# Nanobody swaps on a helical face of YybR

The nanobody covered a largely helical surface of YybR, a putative helix-turn-helix transcriptional regulator from Pseudomonadota. Nonpolar side chains made up much of that surface, with charged ones around them.

Target sequence: MARRDAAEKLIADWGRGNVLAAECPSRAVLGHLTSRWGTLVMVALATGPHRFAQLRRRIGGVSERMLSQVLKDLEADGFVLREARAVVPPHVDYSLTPLGEEAAVHVIALVGWIEENLPRIPHARADAAGTAV

Starting nanobody: QVQLVESGGGLVQAGGSLRLSCVVSGSDLFVYNVGWYRQAPGKQRELVAAITVTDKTNYVDSVKGRFTISKDNAKKTVYLQMNSLKPEDTADYFCNLTVVLGLGDEVWGQGTQVTVSS

Predicted complex (target, then binder):
């Protein structure tokens, strides 16, 4: 009885941070990390610092507006550091914070698992076969 | 600038062992899928062993059970333990890094020569 009550309290304490709740703060952070552009930014910055133009060029297909918004969200989450360099010419570097590097490990692991298991994911196989038309 | 330096090659008798190392500088290792490749004179470069960002490993059939790929993210180093070496394993061995999702060019090292004498 007492052990189950303690476990139930731990689960209840986590309920406010539950990603299944529509307004959970964890859901917002999850959305930033796992969005189309957020994932690509995290992976790119895991290889080192980038200027805005380098990120846009490397990722490809992202608009300036979208990339700027993603970087702002990831900076606000504490994953990305924006540094204005006092050099000639002046420029801005983006990099992962230590917290961002911790998050990137998990993001990259998810991406890697997906790539390794594409043959086992029926929807991905059906789409690949359909593109041969 | 991401750079790779291979080491550990040399001359060894058939049946012997070597451990190759690939040290990464200018980046963390955890973001890369890593492959060891080899190229014998007059031959095409072939994949020998691979380790993914999730530590899944793959080997070409001719080295299964004899070679082991591993990595140490803290030391930014990838290893290829090569046991029961055969003269047919004689080649230049190269380390290769690729970022997941195809984000960026492959990175290659300069290679290290392995020679197996009978």

Numbering runs sequentially along each chain, without an antibody numbering scheme. Every structure and outcome here was computed, and none was confirmed by experiment.

At the start, the nanobody's CDR1 lay over target A46, T47, V105 and I108, while CDR2 reached from I108 to E116. CDR3 met target L40, V43, T47, R58, V111 and E115. Each mutant carried two nanobody swaps and was compared with the incumbent, the best design up to that point.

## F30Y and L103P

This mutant was predicted to bind far worse, and the starting design stayed. In CDR1, F30 had nestled against target A46, A104, V105 and I108. In CDR3, L103 had covered target L40, V43 and R58 while making a backbone hydrogen bond to R58.

The mutant had no reliable placement, so its contacts could not be read. Proline lacks an amide hydrogen and restricts the backbone, which may have disturbed CDR3, but the tyrosine could not yet be ruled out.

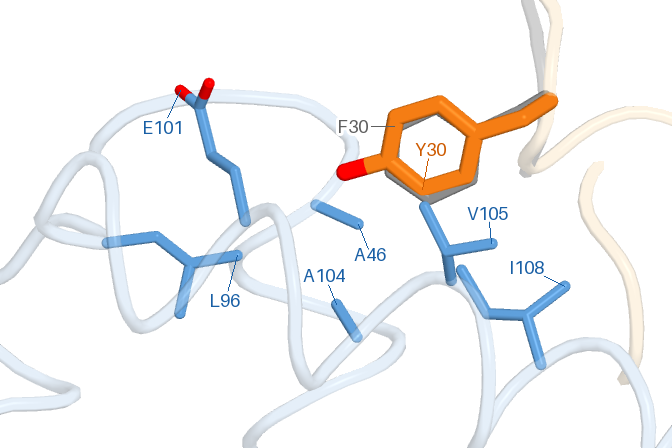
F30Y near target A46, A104, V105 and I108, with the old side chain gray, the new one orange and target residues blue. Each close-up shows one of several predicted models, with close polar atoms joined by dashes; the text counts only contacts that most of the models share.

## D28E and L101Q

These swaps were predicted to be harmful and were dropped. Lengthening D28 in CDR1 left a negative charge near target E101. In CDR3, Q101 kept leucine's contacts with target L40 and V111 and its backbone hydrogen bond to E115.

Elsewhere, nanobody L103 gained target A44 and nanobody T54 lost target G112. Putting a polar amide against nonpolar side chains may have been costly, although the contacts changed too little to settle it.

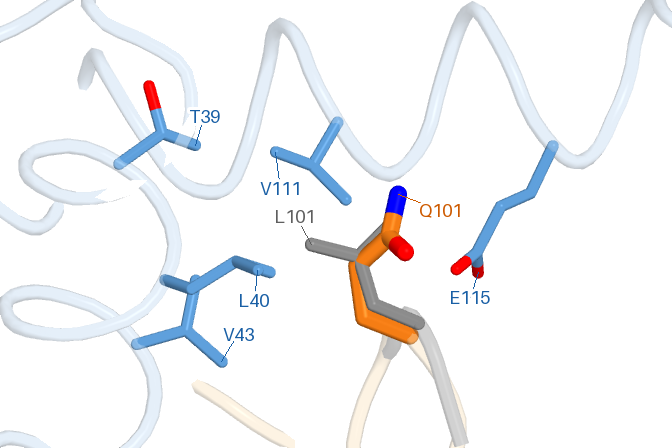
L101Q beside target L40, V111 and E115.

## D28G and L103D

Worse binding was predicted for this pair, leaving the incumbent in place. G28 removed the acid near target E101 and only grazed A46. D103 held no lasting contact, giving up leucine's hold on target L40, V43 and R58.

Nanobody N33 gained a hydrogen bond to target E115, and nanobody D105 a salt bridge to target R58. These apparently could not make up for replacing a hydrophobic contact with a carboxylate, which prefers water.

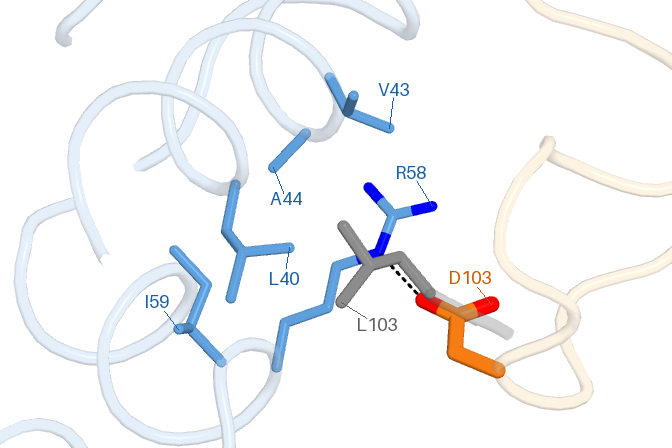
L103D with target L40, V43 and R58.

## D28E and L101R

The prediction was for far worse binding, and the mutant was discarded. It found no dependable position to replace the old one, where D28 sat near target E101 and nanobody L101 rested on target L40 and V111.

Because the glutamine mutant also carried D28E, the comparison showed arginine to be the poorer choice at nanobody position 101. Its long, charged side chain probably suited those nonpolar neighbors badly, even with target E115 nearby.

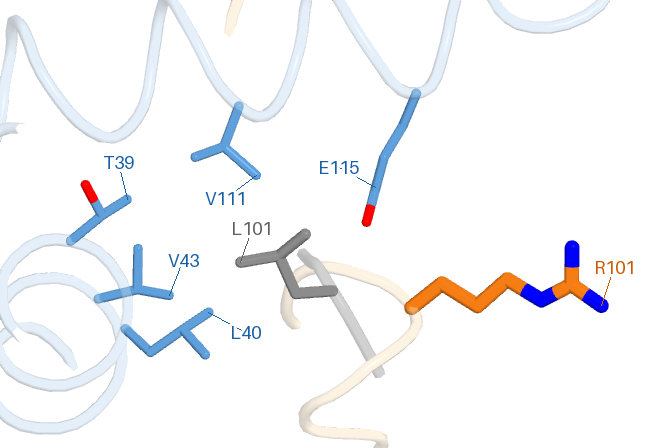
L101R among target L40, V111 and E115.

## G26D and L103V

This combination was predicted to be harmless but no improvement, so it was not kept. In CDR1, G26 had brushed target T47, and D26 only skimmed T47 and G48. The shorter V103 traded target L40 for A44 while retaining V43, R58 and the backbone hydrogen bond.

Nanobody D28 also formed a backbone hydrogen bond with target A46, and nanobody V31 reached target V43. A smaller hydrophobic residue seemed adequate at position 103.

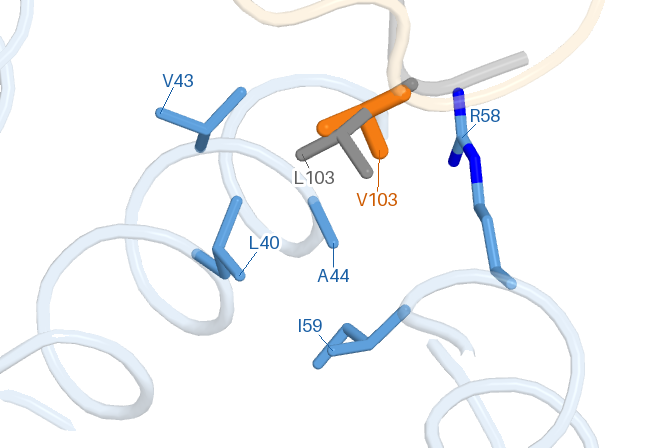
L103V against target V43, A44 and R58.

## Y32T and V53I

Together these were predicted to be very harmful, and neither was retained. Y32 in CDR1 had leaned on target T47, and V53 in CDR2 on target I108. The mutant could not be placed with confidence.

Threonine removed a broad aromatic surface, while isoleucine added bulk at a possibly tight spot. Either could have been responsible.

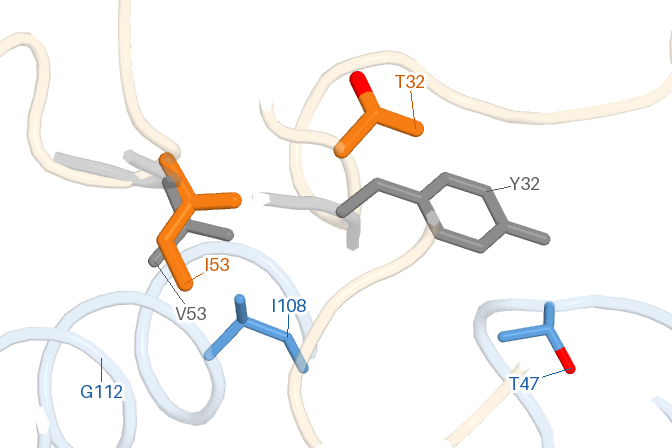
V53I and Y32T with target T47, I108 and G112.

## T54K and L103W

Predicted binding was about the same, and the incumbent stood. In CDR2, K54 kept threonine's contacts with target A109, G112 and E116 and added W113, but lost the hydrogen bond to E116. W103 spread across target L40, V43, A44 and R58 without leucine's backbone hydrogen bond.

Nanobody S27 and D28 gained hydrogen bonds to the backbone of target A46, and nanobody N33 bonded to target E115, while nanobody L101 lost target L40. Gains and losses may have canceled, but this patch evidently had room for a large ring.

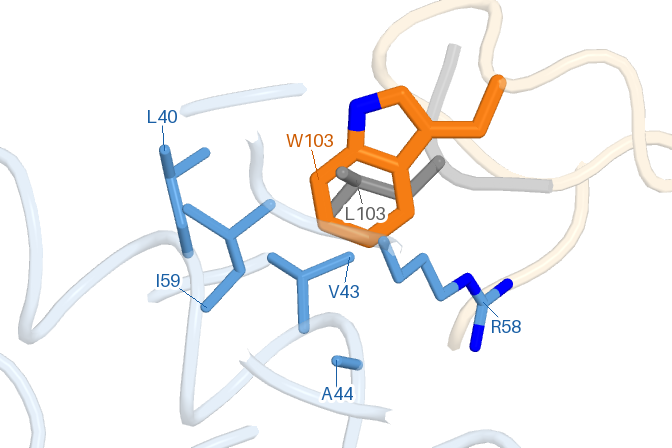
L103W over target L40, V43, A44 and R58.

## D28G and F30W

The pair was predicted to be neutral and was set aside. G28 again removed the charge near target E101, this time making no persistent contact. W30 met the same target residues as phenylalanine: A46, A104, V105 and I108. Nanobody L103 picked up target A44, while nanobody V31 lost target T47.

The larger ring seemed tolerated. Since D28G appeared here without a net penalty, L103D became the likelier cause of the earlier loss.

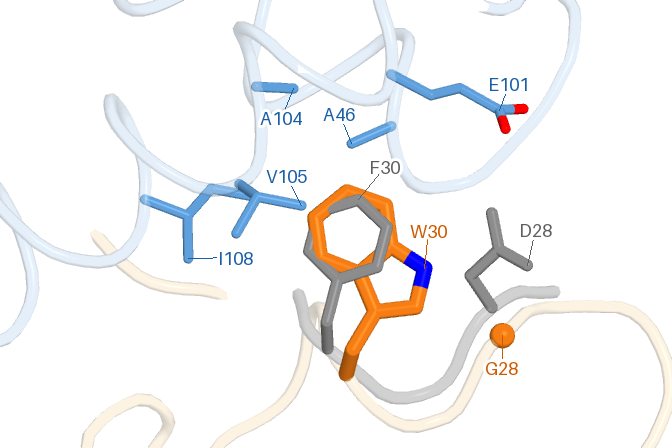
F30W and D28G near target A46, E101, V105 and I108.

## V100P and G102F

This CDR3 mutant was predicted to bind better and became the incumbent. G102 had made no stable contact, whereas F102 lay against target L40, V43, A44, R58 and I59. P100 only lightly touched target V43, V111 and E115, where valine had sat firmly on V43 and V111.

Nanobody L103 gave up target L40 and V43 and its backbone bond to R58, and nanobody D105 formed a salt bridge with R58. The ring seemed to take over the hydrophobic patch and cover it more fully. Proline may have helped shape the loop, but neither swap was tested alone.

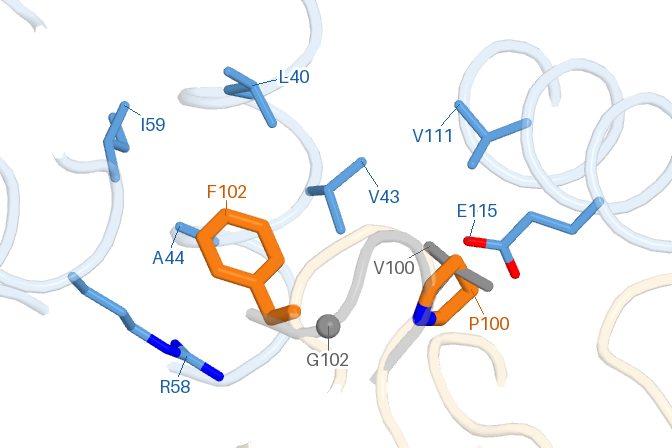
G102F and V100P with target L40, V43, A44, R58, I59 and V111.

## D28P and D105E

These swaps were predicted to be helpful, and both were carried forward. P28 removed the like charge near target E101 and lightly touched A46. In CDR3, E105 preserved the salt bridge to target R58 and also lay against that residue, plausibly thanks to its extra methylene.

Removing the charge with glycine had brought no net gain in earlier pairs. Proline's stiffness or glutamate's reach may therefore have mattered more.

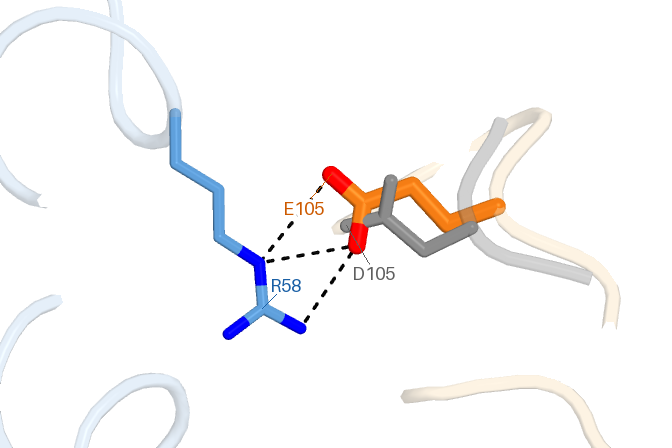
D105E beside target R58.

## F30Y and T52M

No real change in binding was predicted, so the incumbent remained. Y30 kept target V105 and I108 and exchanged A104 for A46. In CDR2, M52 still touched target E116 but could not supply threonine's hydrogen bond.

Tyrosine was tolerated here, which cast suspicion on L103P in the first mutant, although the backgrounds differed. The hydrogen bond from T52 also appeared dispensable.

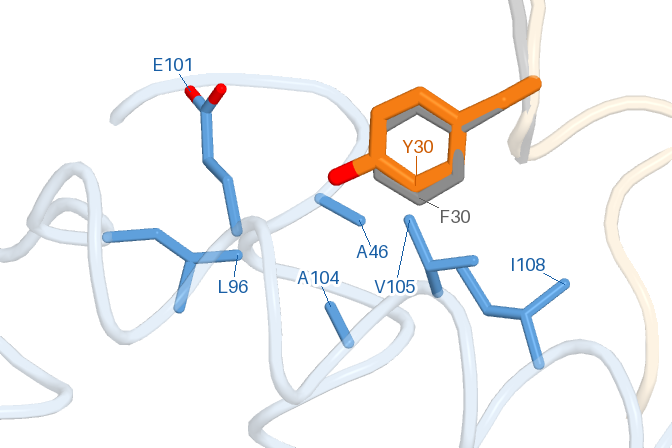
F30Y next to target A46, A104, V105 and I108.

## V31P and V99L

Better binding was predicted, making this the new incumbent. In CDR1, P31 retained valine's contacts with target A46, T47 and I108. In CDR3, the longer L99 kept target T47 and extended to V43. Nanobody P28 also settled against T47.

Leucine probably improved the hydrophobic fit, and proline may have steadied CDR1 without sacrificing contact. Their shares of the gain could not be separated.

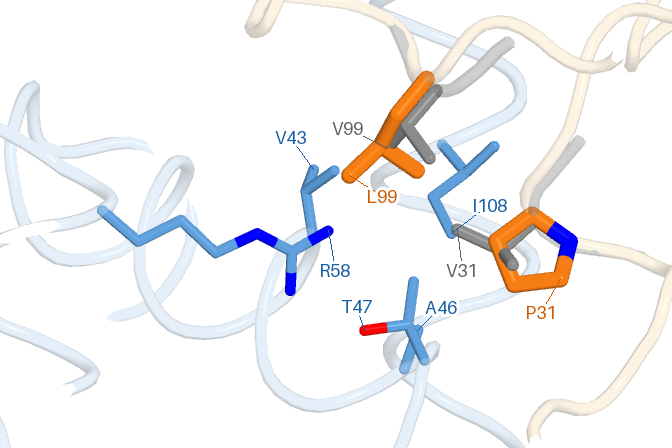
V31P and V99L with target V43, A46, T47 and I108.

## N58K and L101G

The swaps were predicted to be harmless, with no gain to justify keeping them. Nanobody position 58, in CDR2, made no lasting contact as either residue. G101 lost leucine's contacts with target L40 and V111 but kept the backbone hydrogen bond to E115.

Nanobody P100 moved against target V111 and G112, perhaps compensating. Nanobody T54 traded target G112 for W113, and nanobody K56 lost target E116. Having no side chain at position 101 seemed easier to accommodate than a long polar one, though glutamine and arginine had been tried on the starting design.

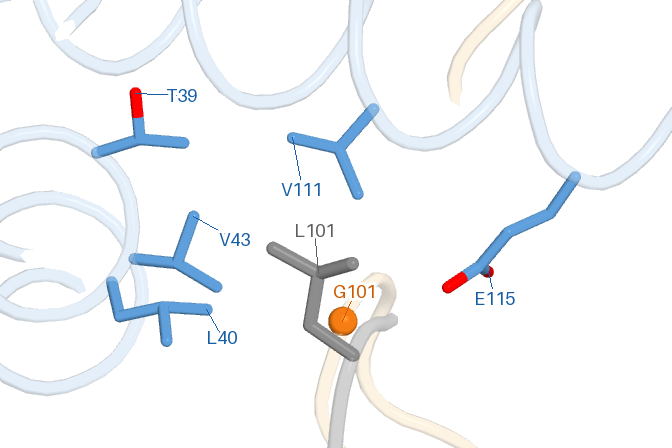
L101G near target L40, V111 and E115.

## N33H and P100H

This mutant was predicted to bind worse and was rejected. N33 in CDR1 and P100 in CDR3 had only grazed target E115. Both histidines hydrogen-bonded to it, and H100 also pressed against it.

However, nanobody L101 lost its backbone bond to E115 while gaining target V43, and nanobody L99 lost target T47. The new bonds may have come at the price of shifting CDR3 from a better arrangement.

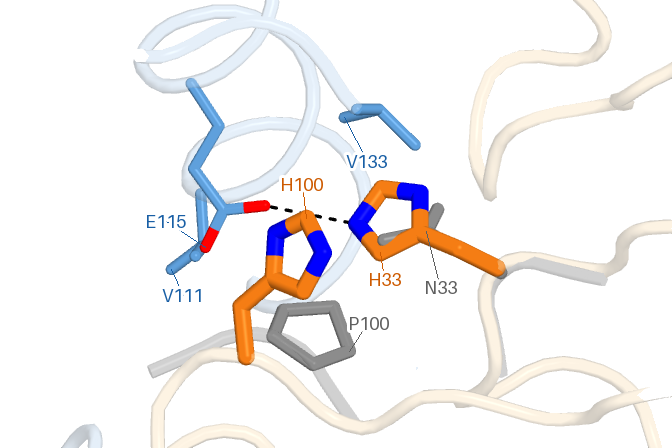
P100H and N33H with target V111 and E115.

## P28S and V53L

Far worse binding was predicted, and the incumbent was unchanged. P28 had rested on target T47 and V53 on target I108, but the mutant yielded no trustworthy pose.

Serine may have loosened CDR1, though flexible glycine had been tolerated there earlier. Both mutants that enlarged V53 lost their placement, suggesting limited room beside I108, but each carried another swap.

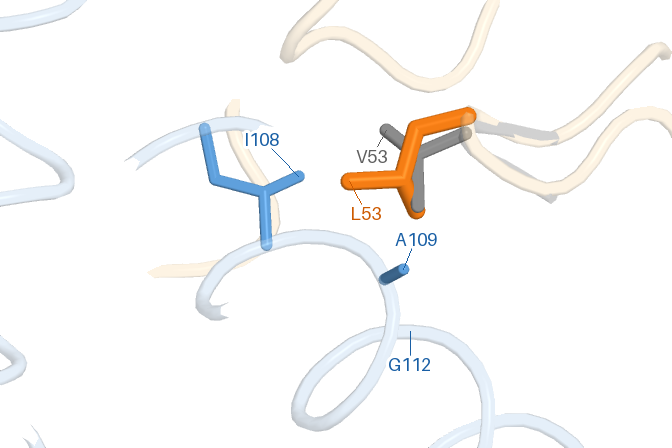
V53L near target I108, A109 and G112, with the mutant laid onto the earlier design's pose.

## What the predictions favored on this target

The best design carried D28P, V31P, V99L, V100P, G102F and D105E. It was predicted to bind far better than the start, with a confidently modelled interface.

Final nanobody: QVQLVESGGGLVQAGGSLRLSCVVSGSPLFPYNVGWYRQAPGKQRELVAAITVTDKTNYVDSVKGRFTISKDNAKKTVYLQMNSLKPEDTADYFCNLTLPLFLGEEVWGQGTQVTVSS

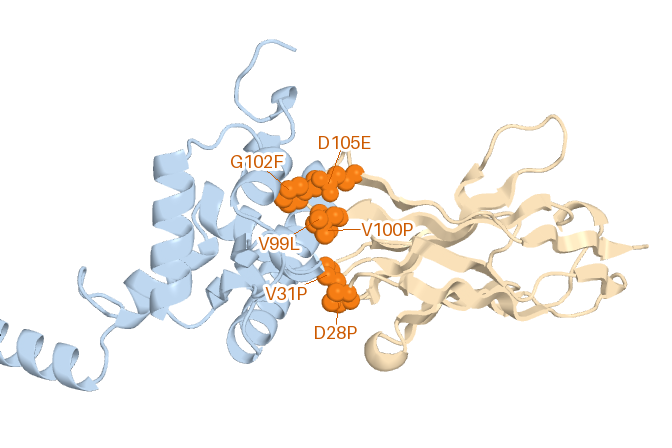
The final complex, with the target pale blue, the nanobody pale orange and the side chains that differ from the start as orange spheres.

The predictions favored hydrophobic coverage of target L40, V43, A44 and I59, supplied by nanobody F102 with L99 and L101 alongside. Target A46, T47, V105 and I108 suited an aromatic residue at nanobody position 30, flanked by P28 and P31, with Y32 against T47 and a compact V53 against I108.

Polar contacts completed the interface. Nanobody E105 paired with target R58, the backbone of nanobody L101 bonded to target E115, and nanobody T52 and T54 bonded to target E116, although each threonine could be replaced in a neutral pair.

The changes to avoid, all inferred from paired swaps, were long polar or charged side chains at nanobody position 101, aspartate or proline at 103 while it covered the hydrophobic patch, and extra bulk at 53. Adding hydrogen bonds to target E115 was not favored when existing CDR3 contacts were lost along the way.